# Sequence changes in a nanobody directed at holo-[acyl-carrier-protein] synthase

The target was holo-[acyl-carrier-protein] synthase from the Terrabacteria group, possibly a single domain of it. This enzyme attaches the phosphopantetheine arm that acyl carrier proteins need in order to work. The binder was a nanobody, whose three loops (CDR1, CDR2 and CDR3) supplied the contacts. Structures and binding outcomes alike were computed, not measured, and would need to be confirmed by experiment.

Target sequence: MQQVGIDIEEISRFENKTIENDSHFLNKIYTENELDYCFSNAQPARHLAARFCAKEAVVKALSNILNKNLSYSQIEILRRENGSPYVNLIGCEENIAIALSLSHDKDKAIAFVIANKL

Starting nanobody sequence: QVQLQESGGGLVQAGGSLRLSCAASGRTDDILAMGWFRQAPGKEREFVTAILWEIGRTNYADSVKGRFTISRDNAKNTAYLQMNSLKPEDTAVYYCAGYEGILSEDEEEYDYWGQGTQVTVSS

This is the structural model for those sequences.
Amino acid sequence: MQQVGIDIEEISRFENKTIENDSHFLNKIYTENELDYCFSNAQPARHLAARFCAKEAVVKALSNILNKNLSYSQIEILRRENGSPYVNLIGCEENIAIALSLSHDKDKAIAFVIANKL
Amino acid sequence: QVQLQESGGGLVQAGGSLRLSCAASGRTDDILAMGWFRQAPGKEREFVTAILWEIGRTNYADSVKGRFTISRDNAKNTAYLQMNSLKPEDTAVYYCAGYEGILSEDEEEYDYWGQGTQVTVSS
Repeated sequence: MQQVGIDIEEISRFENKTIENDSHFLNKIYTENELDYCFSNAQPARHLAARFCAKEAVVKALSNILNKNLSYSQIEILRRENGSPYVNLIGCEENIAIALSLSHDKDKAIAFVIANKL
Repeated sequence: QVQLQESGGGLVQAGGSLRLSCAASGRTDDILAMGWFRQAPGKEREFVTAILWEIGRTNYADSVKGRFTISRDNAKNTAYLQMNSLKPEDTAVYYCAGYEGILSEDEEEYDYWGQGTQVTVSS
């Protein structure tokens, strides 16, 4: 049975975050791969917010599949070669197929997830 | 190890206001989310509100939306619960809770708990 998750997030909550000053917080939420990508951009806040939004959408979609929620850093948001986003679940023994779509405007990010236990 | 200490409880008349504080000490950088739960006499403990510490993302129980506000002071490692327009139904022991993981309304997710502070709203 397909499970769905959606989340919306204010980009401004992520403004002014830096690796130097916020590494403890950022490392609780994001993987090293995610941080490398986000901070390679001139304005990291949009990318941080989108990935957080995606992680929240995944948590909601998995809430009826898993007995205990994964941590944010176990839900890794990566990009395919064509730029489309996908989800890598770290340390999860369940075999789960996840589809992810992201969108944003100037001040908000939105994420939609469909998950299936295989 | 994290220790949480609530304060600010007391007796207040219906329609009044009260502000609870939750001071965190110890390894406070282990906390990602902080929340408030309450337990009325003869009832199960229920979610009130929570905040994701570093970015300010909040959730509220429907019964308190518009009346209660959670906030935090990072410099003091303290979360606050501002309670306005109090009703006799808000009478409960209020517990502060901390969690290293995601923002959650589920009390089973929270690792650290204070001892509680009594709030009594008289009619």

Residues were numbered sequentially along each chain, not by an antibody scheme. The site on the target combined several kinds of surface. F14, F25, I29 and F52, with the ring of Y72, offered greasy patches. D7, E9 and E56 carried negative charge, whereas R13, K17, K28 and K60 carried positive charge. N69 and S71, in a loop, were polar but uncharged.

In the starting model, CDR1 of the nanobody placed L32 against target residues F25, K28, I29 and Y72, while the backbones of D29 and D30 hydrogen-bonded to H24 and K28. In CDR2, L52 and I55 lay on the target's aromatic residues, R57 formed salt bridges with D7 and E9, and the backbones of E54, I55 and G56 bonded to K17 or R13. In CDR3, I102 rested on V59, N69 and Y72, and the backbone of L103 bonded to Y72. Each round below was judged against the working design, meaning the best design up to that point.

1. Round 1 carried the swap G101→L in CDR3. In silico, the variant's affinity was on par with that of the working design, which therefore stayed as it was. G101 had made no steady contact with the target. L101 lay against target residue S71, but I102 of the binder lost its contact with V59. A greasy leucine probably gains little from a small polar serine, and the contact lost nearby may have offset whatever it did gain.

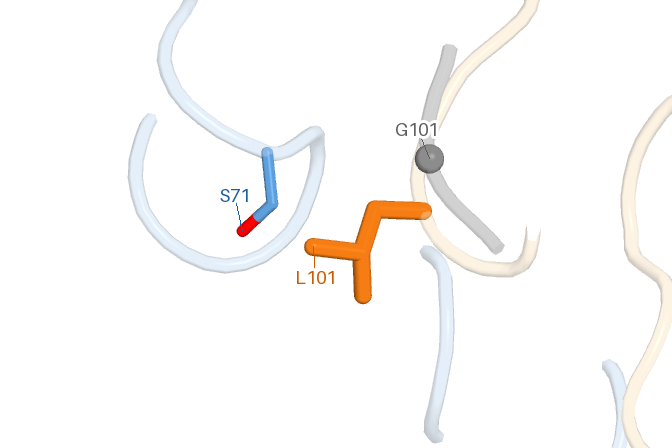
Close-up of G101→L beside target residue S71, with the old side chain in gray, the new one in orange and the target in blue. Only one of the repeated predictions is pictured each time, with dashes for its possible hydrogen bonds; a bond that most other predictions lack is treated as absent in the text.

2. Round 2 carried D30→N in CDR1, which replaced an acid with its uncharged amide of similar size. Scored against the target, the variant showed a predicted loss in affinity, and the working design was kept. The backbone of D30 had hydrogen-bonded to target residue K28. The model of the variant was too uncertain to show what N30 did instead. Since the two side chains are so alike in size, the missing negative charge is the likeliest reason: an acid suits a neighborhood containing the positive K28 better than a neutral amide does.

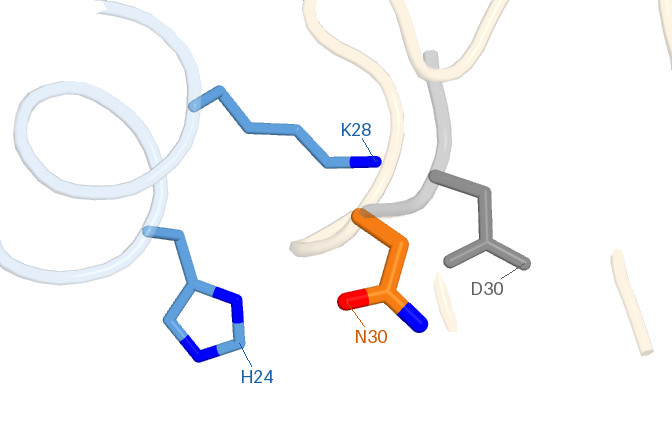
Close-up of D30→N, with target residues H24 and K28.

3. Round 3 combined G56→A in CDR2 with E109→S in CDR3. The binder with both swaps was predicted to match the working design, which was left unchanged. The backbone of G56 had bonded to target residue R13, whereas A56 only brushed against it. E109 had lightly touched K68 and N69, and S109 made no steady contact. The contacts were slightly poorer, yet the predicted outcome did not move, so these interactions may have contributed little as they stood. As the swaps were made together, small opposing effects cannot be excluded.

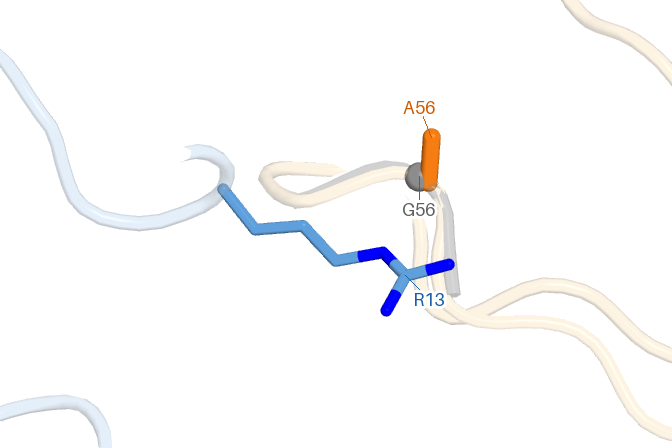
Close-up of G56→A, with target residue R13.

4. Round 4 carried I55→V in CDR2, a trim of one carbon from a greasy side chain. For this variant, binding was expected to be weaker than the working design's, and the swap was not kept. I55 had sat among target residues F14, F25 and F52, with its backbone bonded to R13. The new contacts of V55 could not be modelled reliably. The plain inference is one of size: valine keeps the greasy character but fills less of the space between the aromatic rings.

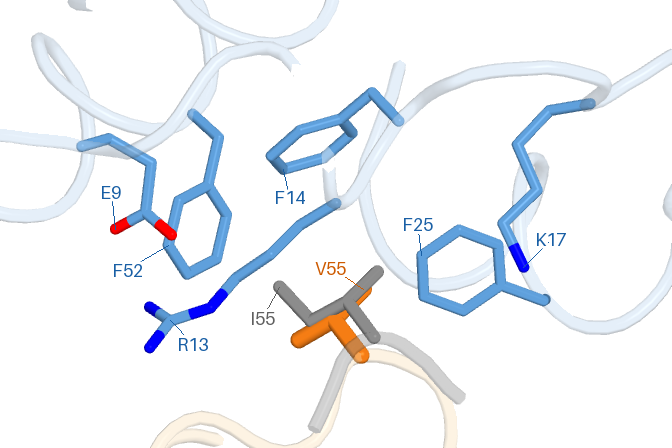
Close-up of I55→V, with target residues E9, R13, F14, K17, F25 and F52.

5. Round 5 combined D30→H in CDR1 with R57→Y in CDR2. The predicted call was worse, and the working design stood. R57 had formed salt bridges with target residues D7 and E9, although it also lay near the like-charged K60. D30 had offered its backbone to K28. Neither replacement could be placed with confidence. Tyrosine has no positive charge with which to answer the two acids, which probably hurt, but D30 changed as well and the loss cannot be divided between them.

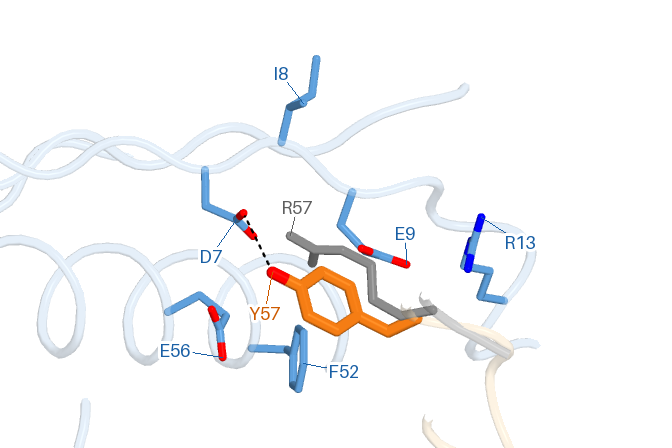
Close-up of R57→Y, with target residues D7, I8, E9, R13, F52 and E56.

6. Round 6 combined D30→R in CDR1 with E54→G in CDR2. In silico, the variant's affinity declined relative to the working design, which was retained. The backbone of E54 had bonded to target residue K17 and its side chain had lain against F25, with some like-charge strain from the nearby D22. The backbone of D30 had bonded to K28. The new contacts were again unclear. Arginine put a positive charge near K28, and glycine removed a whole side chain from beside F25; either could account for the decline, and this round could not separate them.

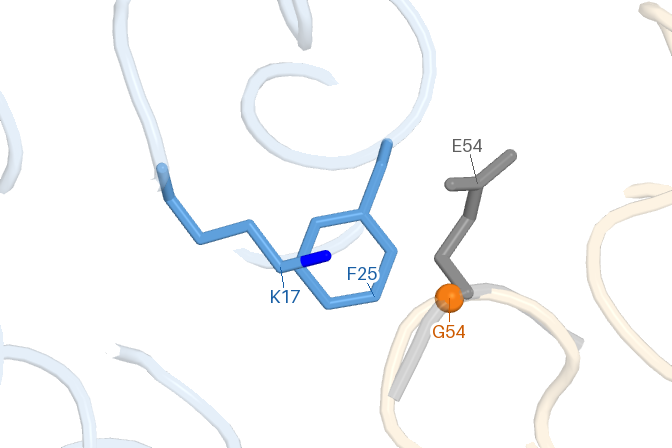
Close-up of E54→G, with target residues K17 and F25.

7. Round 7 carried L32→Y in CDR1. Scored against the target, the variant showed a predicted loss in affinity, and L32 was kept. That leucine had rested on target residues F25, K28, I29 and Y72, a largely greasy surface. No dependable arrangement emerged for Y32. Tyrosine is bulkier and carries a polar hydroxyl, so it was probably a poorer fit for a place that had held a compact, greasy side chain.

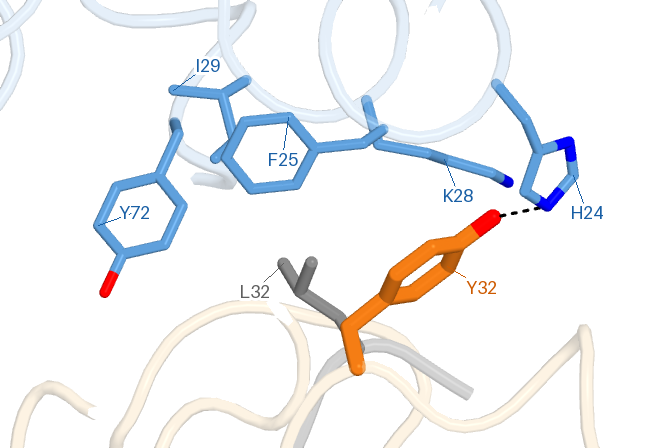
Close-up of L32→Y, with target residues H24, F25, K28, I29 and Y72.

8. Round 8 carried S104→T in CDR3, which added a single methyl group. The binder with T104 was predicted to outbind the working design, and it became the new working design. S104 had made no steady contact, and T104 only grazed target residue N69. The clearer change lay nearby, where E109 of the binder now hydrogen-bonded to N69. Against that, the backbone bond from D30 to K28 and the contact between I102 and V59 both disappeared. The new bond to a polar asparagine may explain the gain, though the mixed contacts do not settle it.

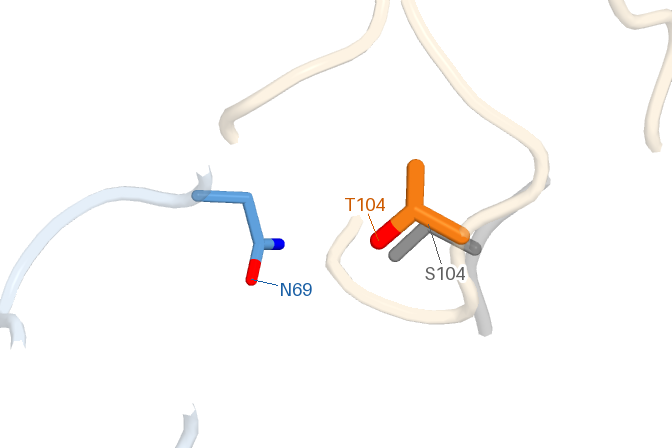
Close-up of S104→T, with target residue N69.

9. Round 9 carried R57→W in CDR2, this time with no other change. Binding was expected to be far weaker than the working design's, and R57 was retained. The arginine had still been paired with target residues D7 and E9. The contacts of W57 could not be modelled reliably, but the chemistry is plain: tryptophan is large and uncharged, and it cannot form a salt bridge with either acid. The predicted cost of losing that charge evidently outweighed any relief from the nearby K60.

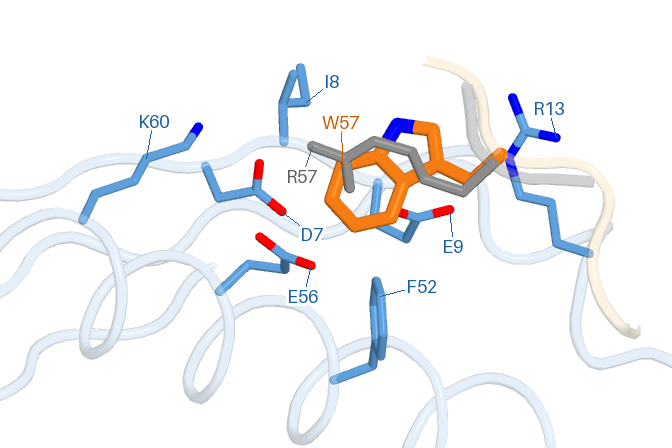
Close-up of R57→W laid onto the earlier design's pose, with target residues D7, I8, E9, R13, F52, E56 and K60.

10. Round 10 carried I102→M in CDR3, exchanging a branched greasy side chain for a longer, more flexible one. The predicted call was worse, and I102 stayed. Isoleucine had lain against target residues N69, S71 and Y72. Methionine kept S71 and Y72 and reached V59, but it gave up N69, and the hydrogen bond from E109 to N69 vanished too. The likely reason is that the change in side-chain shape disturbed the contacts around N69.

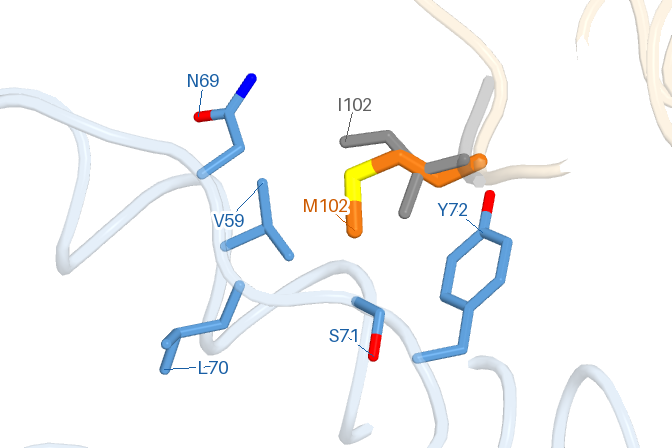
Close-up of I102→M, with target residues V59, N69, L70, S71 and Y72.

11. Round 11 combined G101→K with E109→D, both in CDR3. In silico, the variant's affinity improved over that of the working design, and both swaps were carried forward. G101 had merely grazed target residue Y72, whereas K101 lay along S71. D109 kept the hydrogen bond to N69 that E109 had made. Elsewhere, E54 gained a hydrogen bond to H24. Lysine can cover a polar surface while its charged end stays in water, which may have helped, but the two swaps were not tested apart.

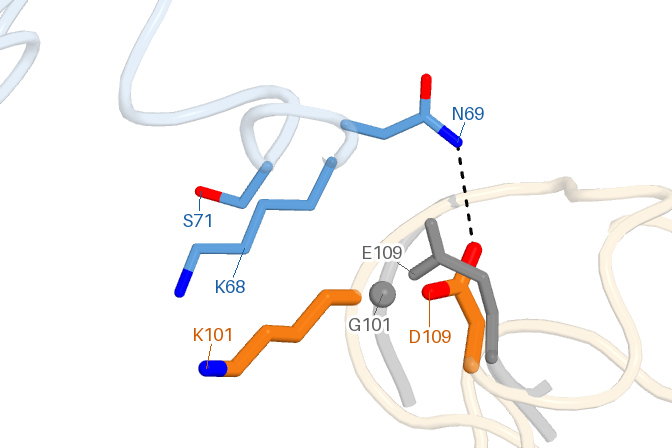
Close-up of E109→D and G101→K, with target residues K68, N69 and S71.

12. Round 12 combined D29→S in CDR1 with K101→L in CDR3. Scored against the target, the variant showed a predicted loss in affinity, and the working design was kept. The backbone of D29 had bonded to target residue K28; that of S29 bonded to H24 instead, and its side chain lay against the same residue. L101 still touched S71, as K101 had. The bond between E54 and H24 was lost, which may be part of the reason. The contacts do not show which swap was responsible.

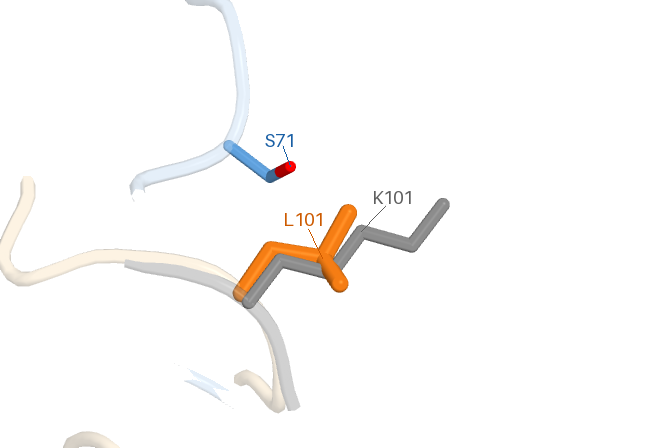
Close-up of K101→L, with target residue S71.

13. Round 13 combined L32→W in CDR1 with R57→H in CDR2. The binder with both swaps was predicted to underperform the working design by a wide margin, and neither was kept. L32 had still covered F25, K28, I29 and Y72, while R57 had come to pair with E56 as well as D7 and E9. Neither new residue could be placed dependably. Histidine is shorter than arginine and mostly uncharged at neutral pH, so it was probably a weak partner for the acids. The bulk of W32 may have added to the cost.

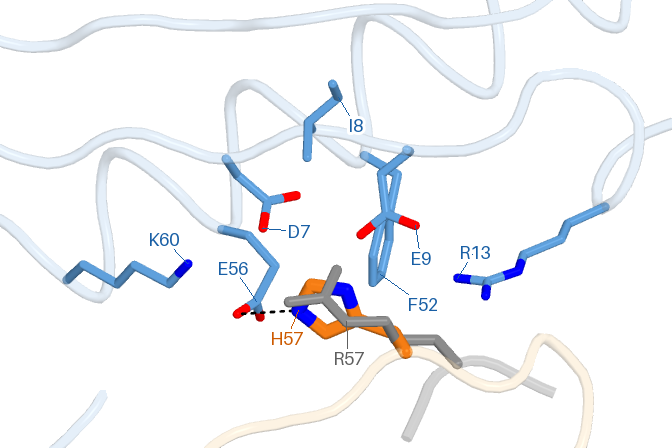
Close-up of R57→H, with target residues D7, I8, E9, R13, F52, E56 and K60.

14. Round 14 combined D29→S in CDR1 with T104→S in CDR3, the second restoring the serine of the starting design. Binding was expected to be on par with the working design's, which was left as it was. The backbone of residue 29 bonded to target residue K28 before and after, and residue 104 brushed N69 in either form. The unchanged contacts fit the unchanged prediction, although a small gain from one swap could have hidden a small loss from the other.

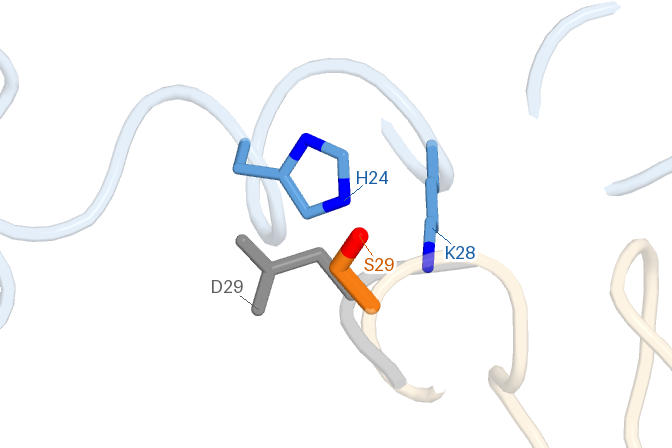
Close-up of D29→S, with target residues H24 and K28.

15. Round 15 combined L52→I with G56→R, both in CDR2. The predicted call was better, and both swaps entered the working design. L52 had lain on target residues F52 and Y72; I52 kept both and added F25. R56 only skimmed R13, where the backbone of G56 had bonded. The backbones of D29 and I31 gained bonds to H24 and K28 respectively, while E54 lost its bond to H24 and the backbone of I55 its bond to R13. R57 also came near the like-charged R13. The wider greasy contact of I52 is the likeliest source of the gain, but G56→R was never tested alone.

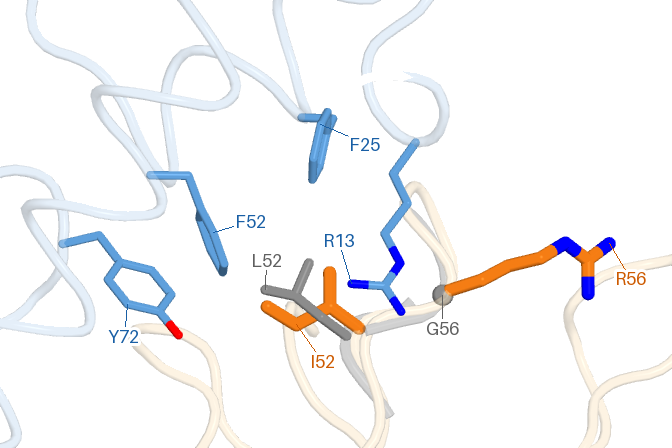
Close-up of L52→I and G56→R, with target residues R13, F25, F52 and Y72.

The best design overall was therefore the one from round 15, which carried I52, R56, K101, T104 and D109. It was predicted to bind far better than the starting nanobody, on a modelled interface that deserved only moderate confidence.

Final nanobody sequence: QVQLQESGGGLVQAGGSLRLSCAASGRTDDILAMGWFRQAPGKEREFVTAIIWEIRRTNYADSVKGRFTISRDNAKNTAYLQMNSLKPEDTAVYYCAGYEKILTEDEEDYDYWGQGTQVTVSS

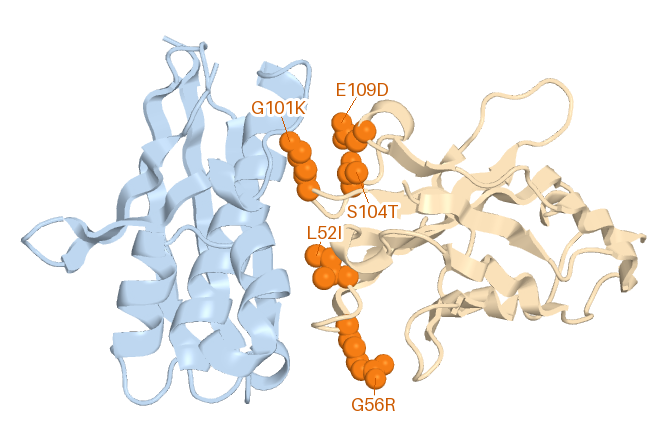
The whole final complex, with the target in pale blue, the binder in pale orange and the side chains that differ from the start as orange spheres.

Taken together, the predictions favored a binder that matched each part of this surface in kind. The firmest lesson concerned position 57, where an arginine faced the target's acids D7, E9 and E56. Tryptophan alone was predicted to be far worse, and tyrosine and histidine also fared badly in company with other swaps, so a long, positively charged side chain belongs there.

The target's greasy patches called for compact greasy residues. Leucine at 32 was favored over tyrosine, and tryptophan there failed alongside another swap. Isoleucine at 55 was favored over valine, and at 102 over methionine. Isoleucine at 52 looked promising beside F25, F52 and Y72, though its benefit was never separated from that of R56.

Near K28, an acid at position 30 was favored over asparagine, and histidine and arginine did no better in combination. Serine at 29 appeared tolerable in one pairing but not in another. Around N69 and S71, the predictions favored polar or charged side chains in CDR3: aspartate at 109 and lysine at 101 arrived together in an improved design, and leucine at 101 never brought a gain. Threonine at 104 helped when introduced, yet a later return to serine, paired with D29→S, cost nothing visible, so its value remains uncertain.

The changes to avoid, on these predictions, are those that remove the positive charge at 57, shave or overfill the greasy contacts, or discard the acid at 30.